# Reading an antibody interface with an acyl carrier protein

The surface covered by this binder is mostly helical, with exposed hydrophobic side chains among acidic and other polar groups. It belongs to the target, an acyl carrier protein from Streptomycetaceae. The binder is an antibody Fv, made of heavy-chain and light-chain variable domains. All structures and binding effects described here are computed predictions, not experimental findings.

Target sequence: MNIKSRLEKIWAAHLECEDDFQSSDFFDCGGTSVTAVHLAADIQEEFGVEIDALEVVTHGDFLLLVNLIAERVAADSEGGH

Starting design: VH: QVQLVQSGAEVKQPGSSVKVSCKTSGDTFSINLVNWVRQAPGQGLEWMGGILPDIGVAKYAQRFQGRLLITADESATSVYMELSSLRSDDTAVYYCARLDVNKDTRILKDYWGQGTLVTVSS VL: DIQMTQSPSSLSASVGDRVTITCRASQGISSSLAWYQQKPGKVPKLLIYAASRLQSGVPSRFSGSGSGTDFTLTISSLQPEDVATYYCQKLSFSPSTFGQGTKVDIK

A model of the two together, with the target as the first chain:
């Protein structure tokens, strides 16, 4: 499963979205400080990367958050370079 | 524009505690983070910790763990910091700073309190 | 906690000069970096967040770049009102650190 598909599962668990995830936004899906904290925690556990609630909020466009996670996964695979 | 109002200047003895308040004026249309940042005379900015006021979750810089407590009231319109076991190098201006992400515009904005001078006399 | 190291500590330049300030994070922070301006006697003001996103109302002569560990704030044409100390910070809810600051003066 790629990063996008894995994030979709996490996103759907915490947010109420009716439509296509690719056009989804954290705020439009009813995101709150609670959901930002929980989403960040699940992303860290699923992908093994450091991401916090403010970063979730500032990268609230679904595809933007996918890209942030991908960058962090790639950096960790390089041994922190 | 949102303005943060902080409690007034304080003079403290070593070993005591100080509690500084910050009235944030609350905004239900944004997700917000309130940071506490201090600046010793002639020095740079130092991040102390932050809180998500609506849920009361706080994080602290390692050097302040154990003597800094950041809280918010139930309405999330006031945030507090309490620094215990004061010493002379805690003399600084203490700022509260709010970062808002507006739910409609997605624009991030910052707001700073006027600062609170805390003087710890030796 | 992550350390943020700025360079230079201070600089003087002429009006109209291009000014460059760098910030290095002790660990990779992707693009989670902010730049602040503090004029003498004033509270700090956010200029740039997410490494390169200009805050509303900030003049276009300010720009930010970088990702990972190395970041740059650029003032394309220094103006008298730009005399200030500039700080970088990891923009996050997690424990973070300000850089030590860069004081910018006019010759």
């Amino acid at each position: 499963m790629n990063i996008k598909s894995r994030l979709e599962k996490i996103w759907a668990a915490h947010l109420e979205c009716e439509d296509d995830f690719q056009s989804s936004d954290f705020f439009d899906c009813g995101g709150t400080s609670v959901t930002a904290v929980h989403l960040a925690a699940d992303i860290q556990e699923e992908f093994g990367v450091e991401i916090d609630a403010l970063e979730v909020v500032t990268h609230g466009d679904f595809l933007l958050l996918v890209n942030l996670i991908a960058e962090r996964v790639a950096a960790d695979s390089e041994g922190g370079h | 524009q949102v303005q943060l109002v902080q409690s007034g200047a304080e003079v403290k003895q070593p070993g005591s505690s100080v509690k500084v308040s910050c009235k944030t004026s609350g905004d239900t249309f944004s997700i917000n983070l309130v940071n506490w940042v201090r600046q010793a005379p002639g020095q740079g900015l130092e991040w102390m910790g932050g809180i998500l006021p609506d849920i009361g979750v706080a994080k602290y810089a390692q050097r302040f763990q154990g003597r800094l407590l950041i809280t918010a009231d139930e309405s999330a319109t006031s945030v507090y910091m309490e620094l215990s076991s004061l010493r002379s190098d805690d003399t600084a201006v203490y700022y509260c700073a709010r970062l808002d992400v507006n739910k409609d515009t997605r624009i991030l904005k910052d707001y700073w309190g006027q600062g609170t001078l805390v003087t710890v006399s030796s | 906690d992550i350390q943020m190291t700025q360079s230079p500590s201070s600089l003087s330049a002429s009006v109209g000069d291009r000014v460059t300030i760098t910030c290095r994070a002790s660990q990779g922070i992707s693009s989670s970096l902010a730049w602040y301006q503090q004029k003498p006697g004033k509270v700090p003001k956010l200029l740039i967040y997410a490494a390169s996103r200009l805050q509303s109302g900030v003049p276009s002569r300010f720009s930010g770049s970088g990702s990972g560990t190395d970041f740059t704030l650029t003032i394309s044409s220094l103006q008298p009102e730009d005399v200030a100390t500039y700080y970088c910070q990891k923009l996050s809810f997690s424990p973070s650190t300000f850089g030590q600051g860069t004081k910018v003066d006019i010759k």

Numbering runs sequentially along each chain and follows no antibody scheme. Each variant is built on, and compared with, the current lead, which is initially the starting design.

## Light-chain Ile29 to Met and Ser94 to Tyr

Problem: Light-chain Ile29 in CDR-L1 grazes target Arg72, while Ser94 in CDR-L3 makes a backbone hydrogen bond to target Asp52. What happens when they become Met and Tyr, respectively?

Solution: The modelled interaction is about as strong as before, so the lead stays. Met29 has no lasting target contact, and Tyr94 only brushes Asp52. That backbone bond appears dispensable in this pairing.

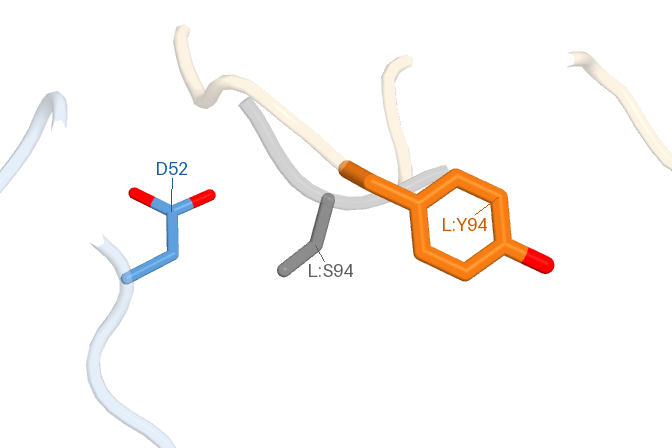
Light-chain Ser94 to Tyr beside target Asp52, with the old side chain gray, the new one orange and the target blue. Here and below, any dashes link polar atoms that lie close in one sampled model; a bond that most other predictions lack is treated as absent in the text.

## Heavy-chain Lys103 to Phe and light-chain Ser32 to Ile

Problem: Heavy-chain Lys103 in CDR-H3 rests against target Phe27, and light-chain Ser32 hydrogen-bonds to target Glu55 and Arg72. How do the hydrophobic replacements Phe103 and Ile32 fare?

Solution: The modelled interaction gets weaker, and the pair is dropped. The binder cannot be placed reliably, so its new contacts are unknown. Ile lacks serine's hydrogen-bonding hydroxyl, but either substitution could be responsible.

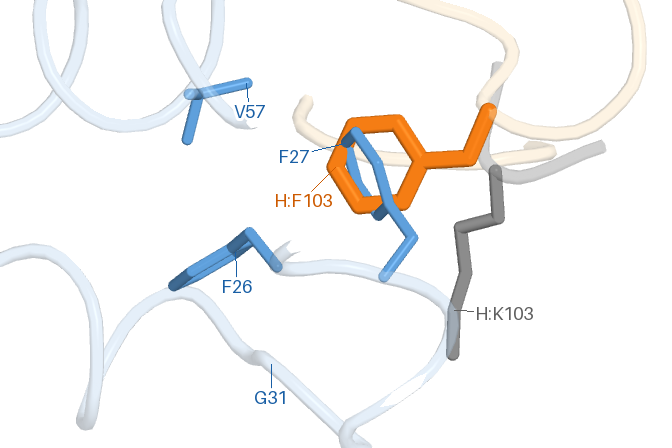
Heavy-chain Lys103 to Phe, overlaid on the earlier pose, with target Phe26, Phe27, Gly31 and Val57.

## Light-chain Phe93 to Arg

Problem: Light-chain Phe93 forms a backbone hydrogen bond to target Asp52. What does Arg do beside this acidic residue?

Solution: It is predicted to destabilize the complex and is not kept. No dependable binding geometry emerges. Although opposite charges can attract, the aromatic ring may support CDR-L3 in a way that flexible Arg cannot.

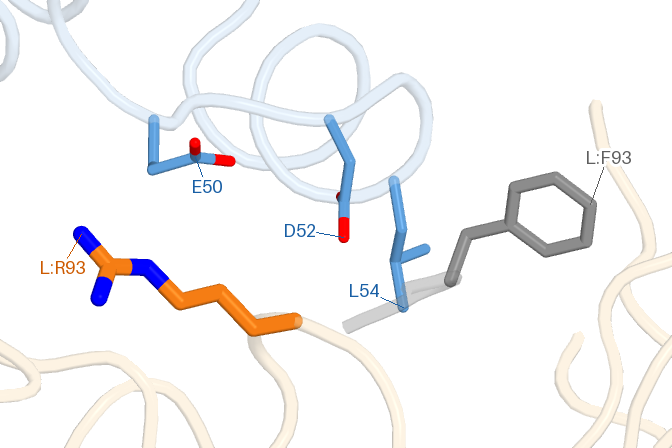
Light-chain Phe93 to Arg, overlaid on the earlier pose, with target Glu50, Asp52 and Leu54.

## Heavy-chain Ile55 to Ser and Leu99 to Tyr

Problem: Heavy-chain Ile55 in CDR-H2 lies against target Ser33 and Val34, and Leu99 in CDR-H3 skims target Leu54. What follows from a smaller Ser55 and a larger Tyr99?

Solution: Predicted binding is essentially unchanged, and the lead stands. Ser55 just reaches Val34, Tyr99 has no persistent target contact, and light-chain Ser92 gains a hydrogen bond to target Asp52. That bond may offset the lost packing.

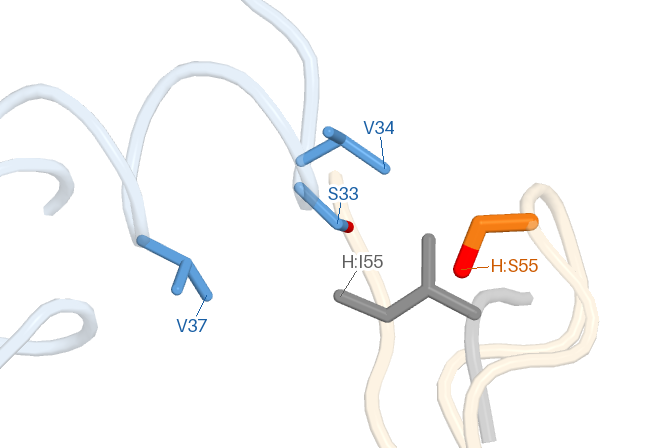
Heavy-chain Ile55 to Ser, with target Ser33, Val34 and Val37.

## Light-chain Ile29 to Thr

Problem: Light-chain Ile29 has only marginal contact with target Arg72. Does the smaller, more polar Thr change anything?

Solution: The modelled interaction holds about level, and Thr is not adopted. Its contact with Arg72 is equally faint, suggesting that this side chain contributes little to the interface.

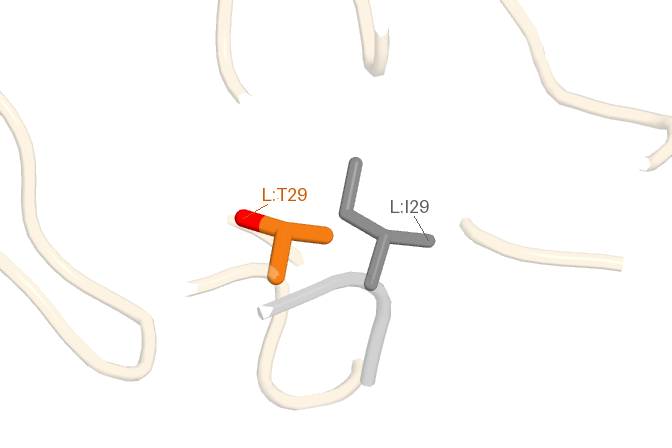
Light-chain Ile29 to Thr, with no target residue near enough to draw.

## Heavy-chain Thr28 to Pro

Problem: Heavy-chain Thr28 in CDR-H1 makes no consistent contact with the target. What is the effect of Pro here?

Solution: The modelled interaction gets stronger, and this variant becomes the current lead. Pro28 does not engage the target either, so contacts offer no explanation. Proline restricts the backbone and may steady the loop carrying heavy-chain Ile31, which meets the target's hydrophobic patch.

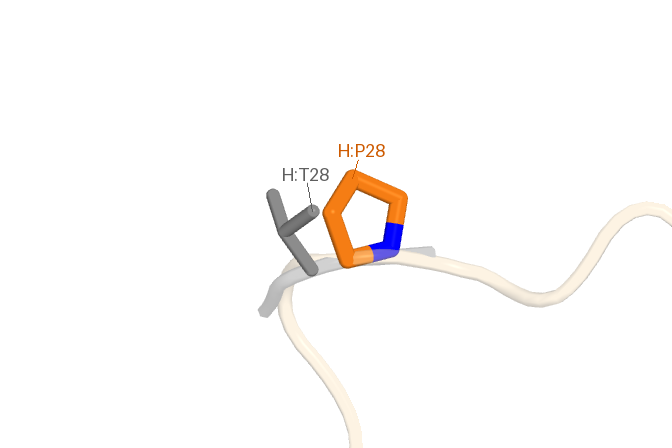
Heavy-chain Thr28 to Pro, with no target residue within drawing range.

## Heavy-chain Ile55 to Leu and Asn102 to Tyr

Problem: Heavy-chain Ile55 contacts target Ser33 and Val34, while Asn102 grazes target Phe27. How does a variant with Leu55 and Tyr102 compare?

Solution: The pair is predicted to destabilize the complex and is discarded. Both new residues keep similar contacts, but the binder shifts. Heavy-chain Arg106 loses its salt bridge to target Asp25 and its packing against Phe27. These losses probably outweigh new contacts with target Gly60 and Arg72, though neither substitution can be singled out.

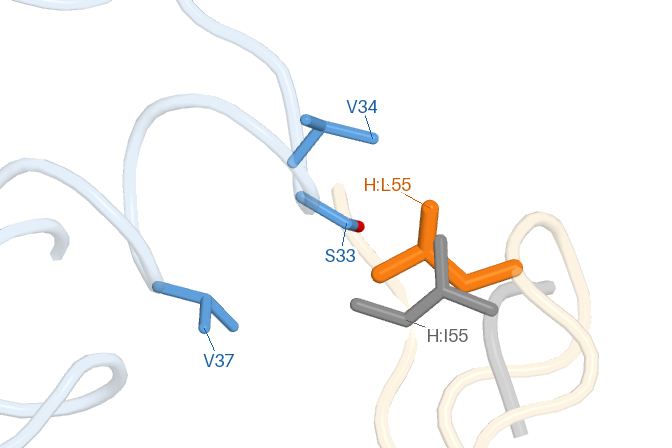
Heavy-chain Ile55 to Leu, with target Ser33, Val34 and Val37.

## Light-chain Leu91 to Phe and Ser92 to Ile

Problem: Light-chain Leu91 nestles against target Leu54, and Ser92 against target Glu55. What comes of enlarging them to Phe and Ile?

Solution: The modelled interaction gets weaker, leaving the lead in place. Phe91 still meets Leu54, but Ile92 leaves Glu55 and only brushes target Asp52 and Leu54. The added bulk may fit poorly, despite contacts gained elsewhere with target Ser33 and Arg72.

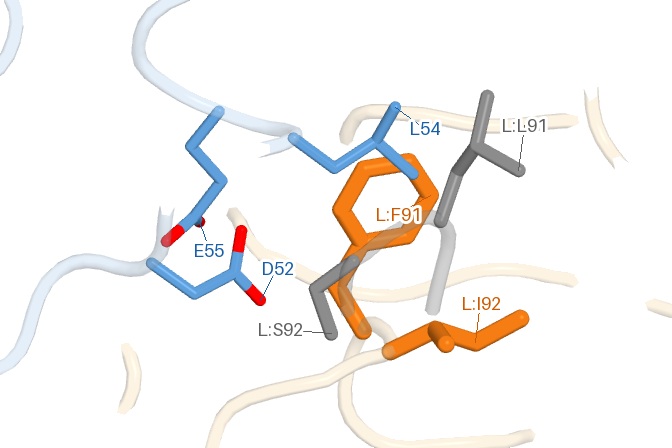
Light-chain Leu91 to Phe and Ser92 to Ile, with target Asp52, Leu54 and Glu55.

## Heavy-chain Asp100 to Ser and light-chain Pro95 to Asp

Problem: Neither heavy-chain Asp100 in CDR-H3 nor light-chain Pro95 in CDR-L3 stays in contact with the target. What happens with Ser100 and Asp95?

Solution: Together they are predicted to stabilize the complex, and both are carried forward. Neither forms a steady contact itself. However, heavy-chain Ile31 gains packing with target Phe26, light-chain Ser30 a hydrogen bond to target Glu71, and light-chain Ser32 packing with target Glu55. The pair may act indirectly by adjusting how the loops sit.

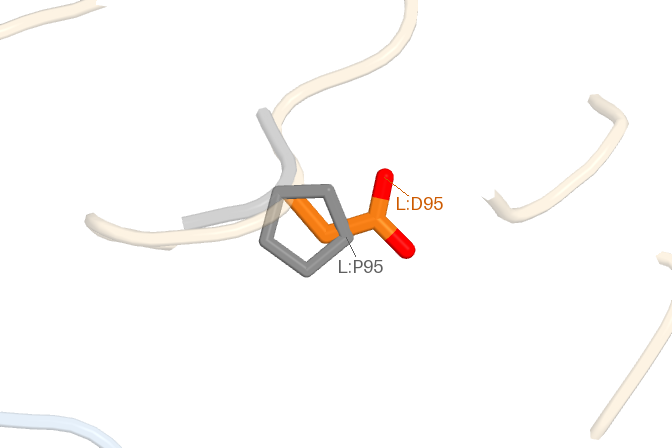
Light-chain Pro95 to Asp, with no target residue close enough to show.

## Heavy-chain Leu52 to Gln and light-chain Ser92 to Glu

Problem: Heavy-chain Leu52 lightly contacts target Ser33, Val37 and Ala53, and light-chain Ser92 lies against target Glu55. How does the complex respond to Gln52 and Glu92?

Solution: The modelled interaction gets much weaker, and neither is retained. Gln52 keeps the same faint contacts. Glu92 still meets Glu55 and forms a salt bridge with target Arg72, but its negative charge sits close to target Asp52 and Glu55. The light chain gains contacts elsewhere, while CDR-H3 loses some with target Asp25, Phe27 and Val57. Charge repulsion is a plausible cause, although Gln52 may contribute.

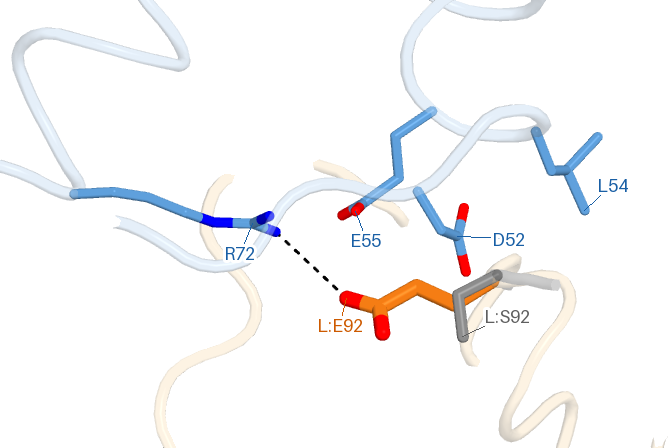
Light-chain Ser92 to Glu, with target Asp52, Leu54, Glu55 and Arg72.

## Heavy-chain Leu33 to Asn

Problem: Heavy-chain Leu33 in CDR-H1 makes hydrophobic contact with target Leu54. What does the similarly sized but polar Asn do?

Solution: Asn is predicted to destabilize the complex, so Leu stays. Asn33 hardly reaches Leu54, and other heavy-chain contacts with target Phe27, Ser33 and Val57 disappear. An amide probably suits this nonpolar spot poorly, even though heavy-chain Leu99 now meets Leu54.

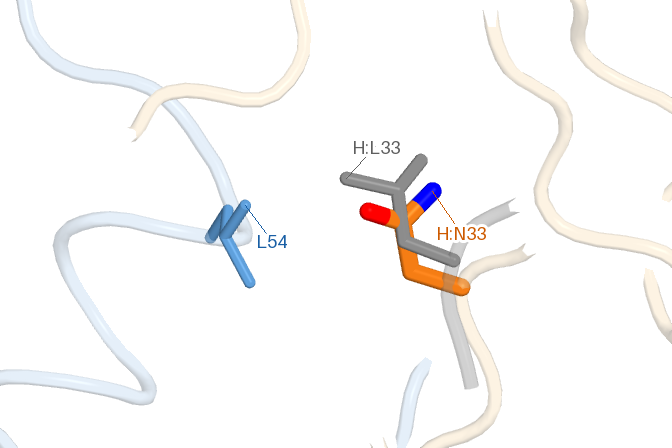
Heavy-chain Leu33 to Asn, with target Leu54.

## Heavy-chain Phe29 to Asn and light-chain Ser94 to Asp

Problem: Heavy-chain Phe29 has no regular target contact. In the current lead, light-chain Ser94 makes both a backbone and a side-chain hydrogen bond to target Asp52. What results from Asn29 and Asp94?

Solution: The modelled interaction gets stronger, giving a new lead. Asn29 does not engage the target, and Asp94 keeps only the backbone bond. The contacts do not explain the gain, and neither substitution can take the credit alone.

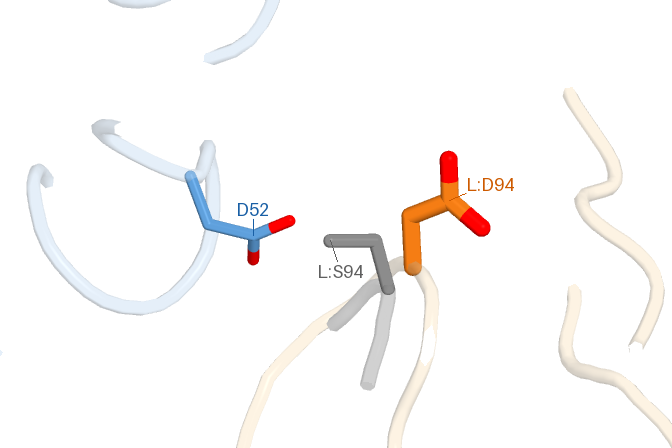
Light-chain Ser94 to Asp, with target Asp52.

## Heavy-chain Val34 to Ile and light-chain Ser96 to Ala

Problem: Heavy-chain Val34 and light-chain Ser96 both lack sustained target contacts. Do conservative substitutions to Ile and Ala matter?

Solution: They are predicted to stabilize the complex, and both join the lead. Neither new residue has a lasting target contact. Better packing within the antibody is one possible reason, but the interface contacts give no answer.

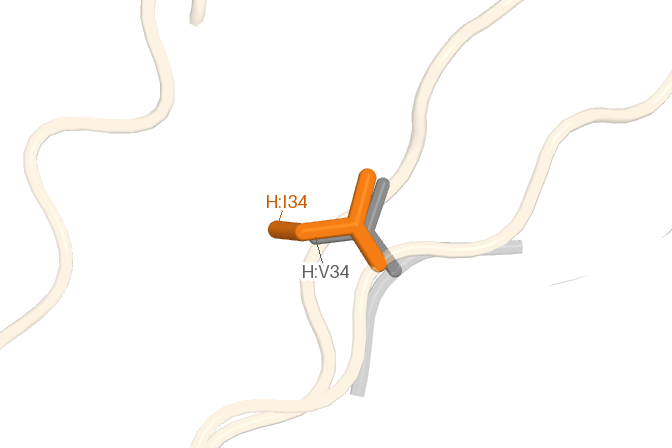
Heavy-chain Val34 to Ile, with no target residue near enough to appear.

## Light-chain Leu91 to Phe

Problem: Light-chain Leu91 still sits against target Leu54. How does Phe fare as the only substitution?

Solution: The modelled interaction gets weaker, and Leu is retained. Phe91 keeps the Leu54 contact, but light-chain Ser30 loses a hydrogen bond to target Arg72, and light-chain Ser92 loses packing with target Asp52. Other contacts form, including one to the backbone of target Thr58. Both Phe91 variants fall behind, suggesting that the ring fits less well than Leu.

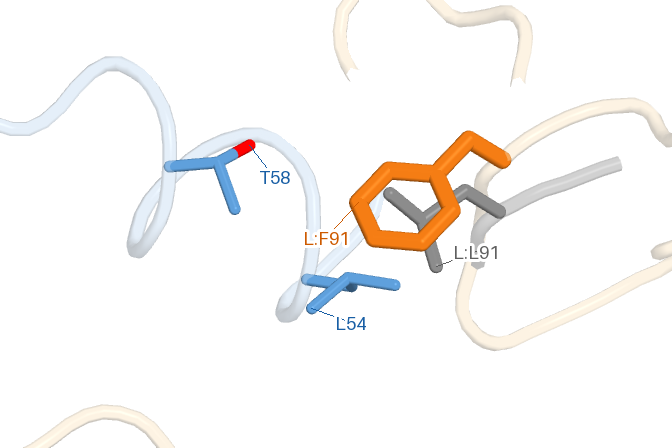
Light-chain Leu91 to Phe, with target Leu54 and Thr58.

## Heavy-chain Ile55 to Val and light-chain Ser32 to Val

Problem: Heavy-chain Ile55 covers target Ser33 and Val34, while light-chain Ser32 both touches and hydrogen-bonds to target Glu55. What if each becomes Val?

Solution: The change is predicted to destabilize the complex and is set aside. Both valines preserve the packing, but Val32 loses the hydrogen bond. Heavy-chain Asp54 also loses its bond to target Ser33, and light-chain Leu91 its contact with target Leu54. The missing hydroxyl would fit the Ile32 result too, though neither variant isolates it.

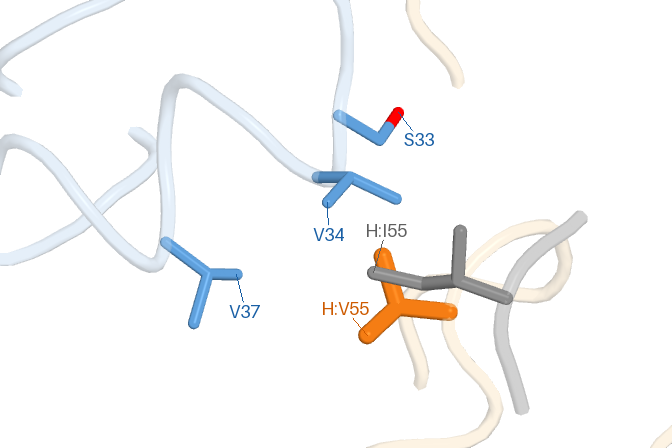
Heavy-chain Ile55 to Val, with target Ser33, Val34 and Val37.

## The resulting design

The best design combines heavy-chain Thr28 to Pro, Phe29 to Asn, Val34 to Ile and Asp100 to Ser with light-chain Ser94 to Asp, Pro95 to Asp and Ser96 to Ala. Its modelled interaction is much stronger than that of the starting design, and its interface is predicted with confidence.

Final design: VH: QVQLVQSGAEVKQPGSSVKVSCKTSGDPNSINLINWVRQAPGQGLEWMGGILPDIGVAKYAQRFQGRLLITADESATSVYMELSSLRSDDTAVYYCARLSVNKDTRILKDYWGQGTLVTVSS VL: DIQMTQSPSSLSASVGDRVTITCRASQGISSSLAWYQQKPGKVPKLLIYAASRLQSGVPSRFSGSGSGTDFTLTISSLQPEDVATYYCQKLSFDDATFGQGTKVDIK

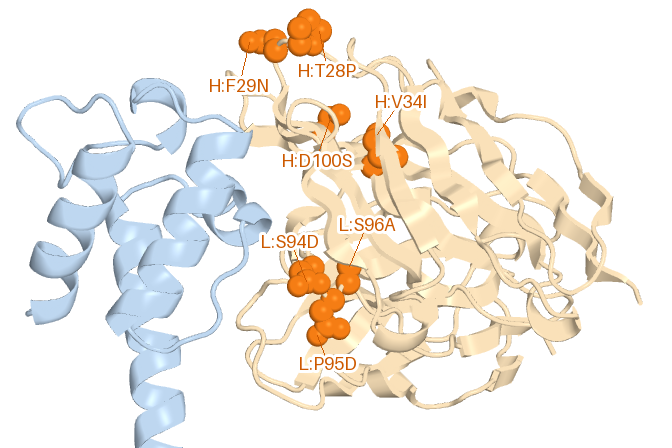
The whole final complex, with the target pale blue, the binder pale orange and side chains that differ from the start as orange spheres.

## What this target wants from a binder

On the heavy chain, the predictions favor nonpolar packing around target Phe27 and Val57, supplied by Ile31 and Val101, with Lys103 also against Phe27. Arg106 adds salt bridges to target Asp25 and Asp28. Heavy-chain Asp54 hydrogen-bonds to target Ser33, beside the packing of Ile55.

At target Leu54, they favor leucines at heavy-chain 33 and light-chain 91. The polar surface of target Asp52, Glu55, Glu71 and Arg72 is met by small serines at light-chain 30, 32 and 92, and by backbone bonds from light-chain Ile29, Phe93 and Asp94.

Single substitutions argue against Asn at heavy-chain 33, Phe at light-chain 91 and Arg at light-chain 93. Paired ones, less conclusively, discourage hydrophobic residues at light-chain 32 and bulk or negative charge at light-chain 92. Overall, the predictions favor preserving the main contact side chains while tuning neighboring loop positions that make little direct contact with the target.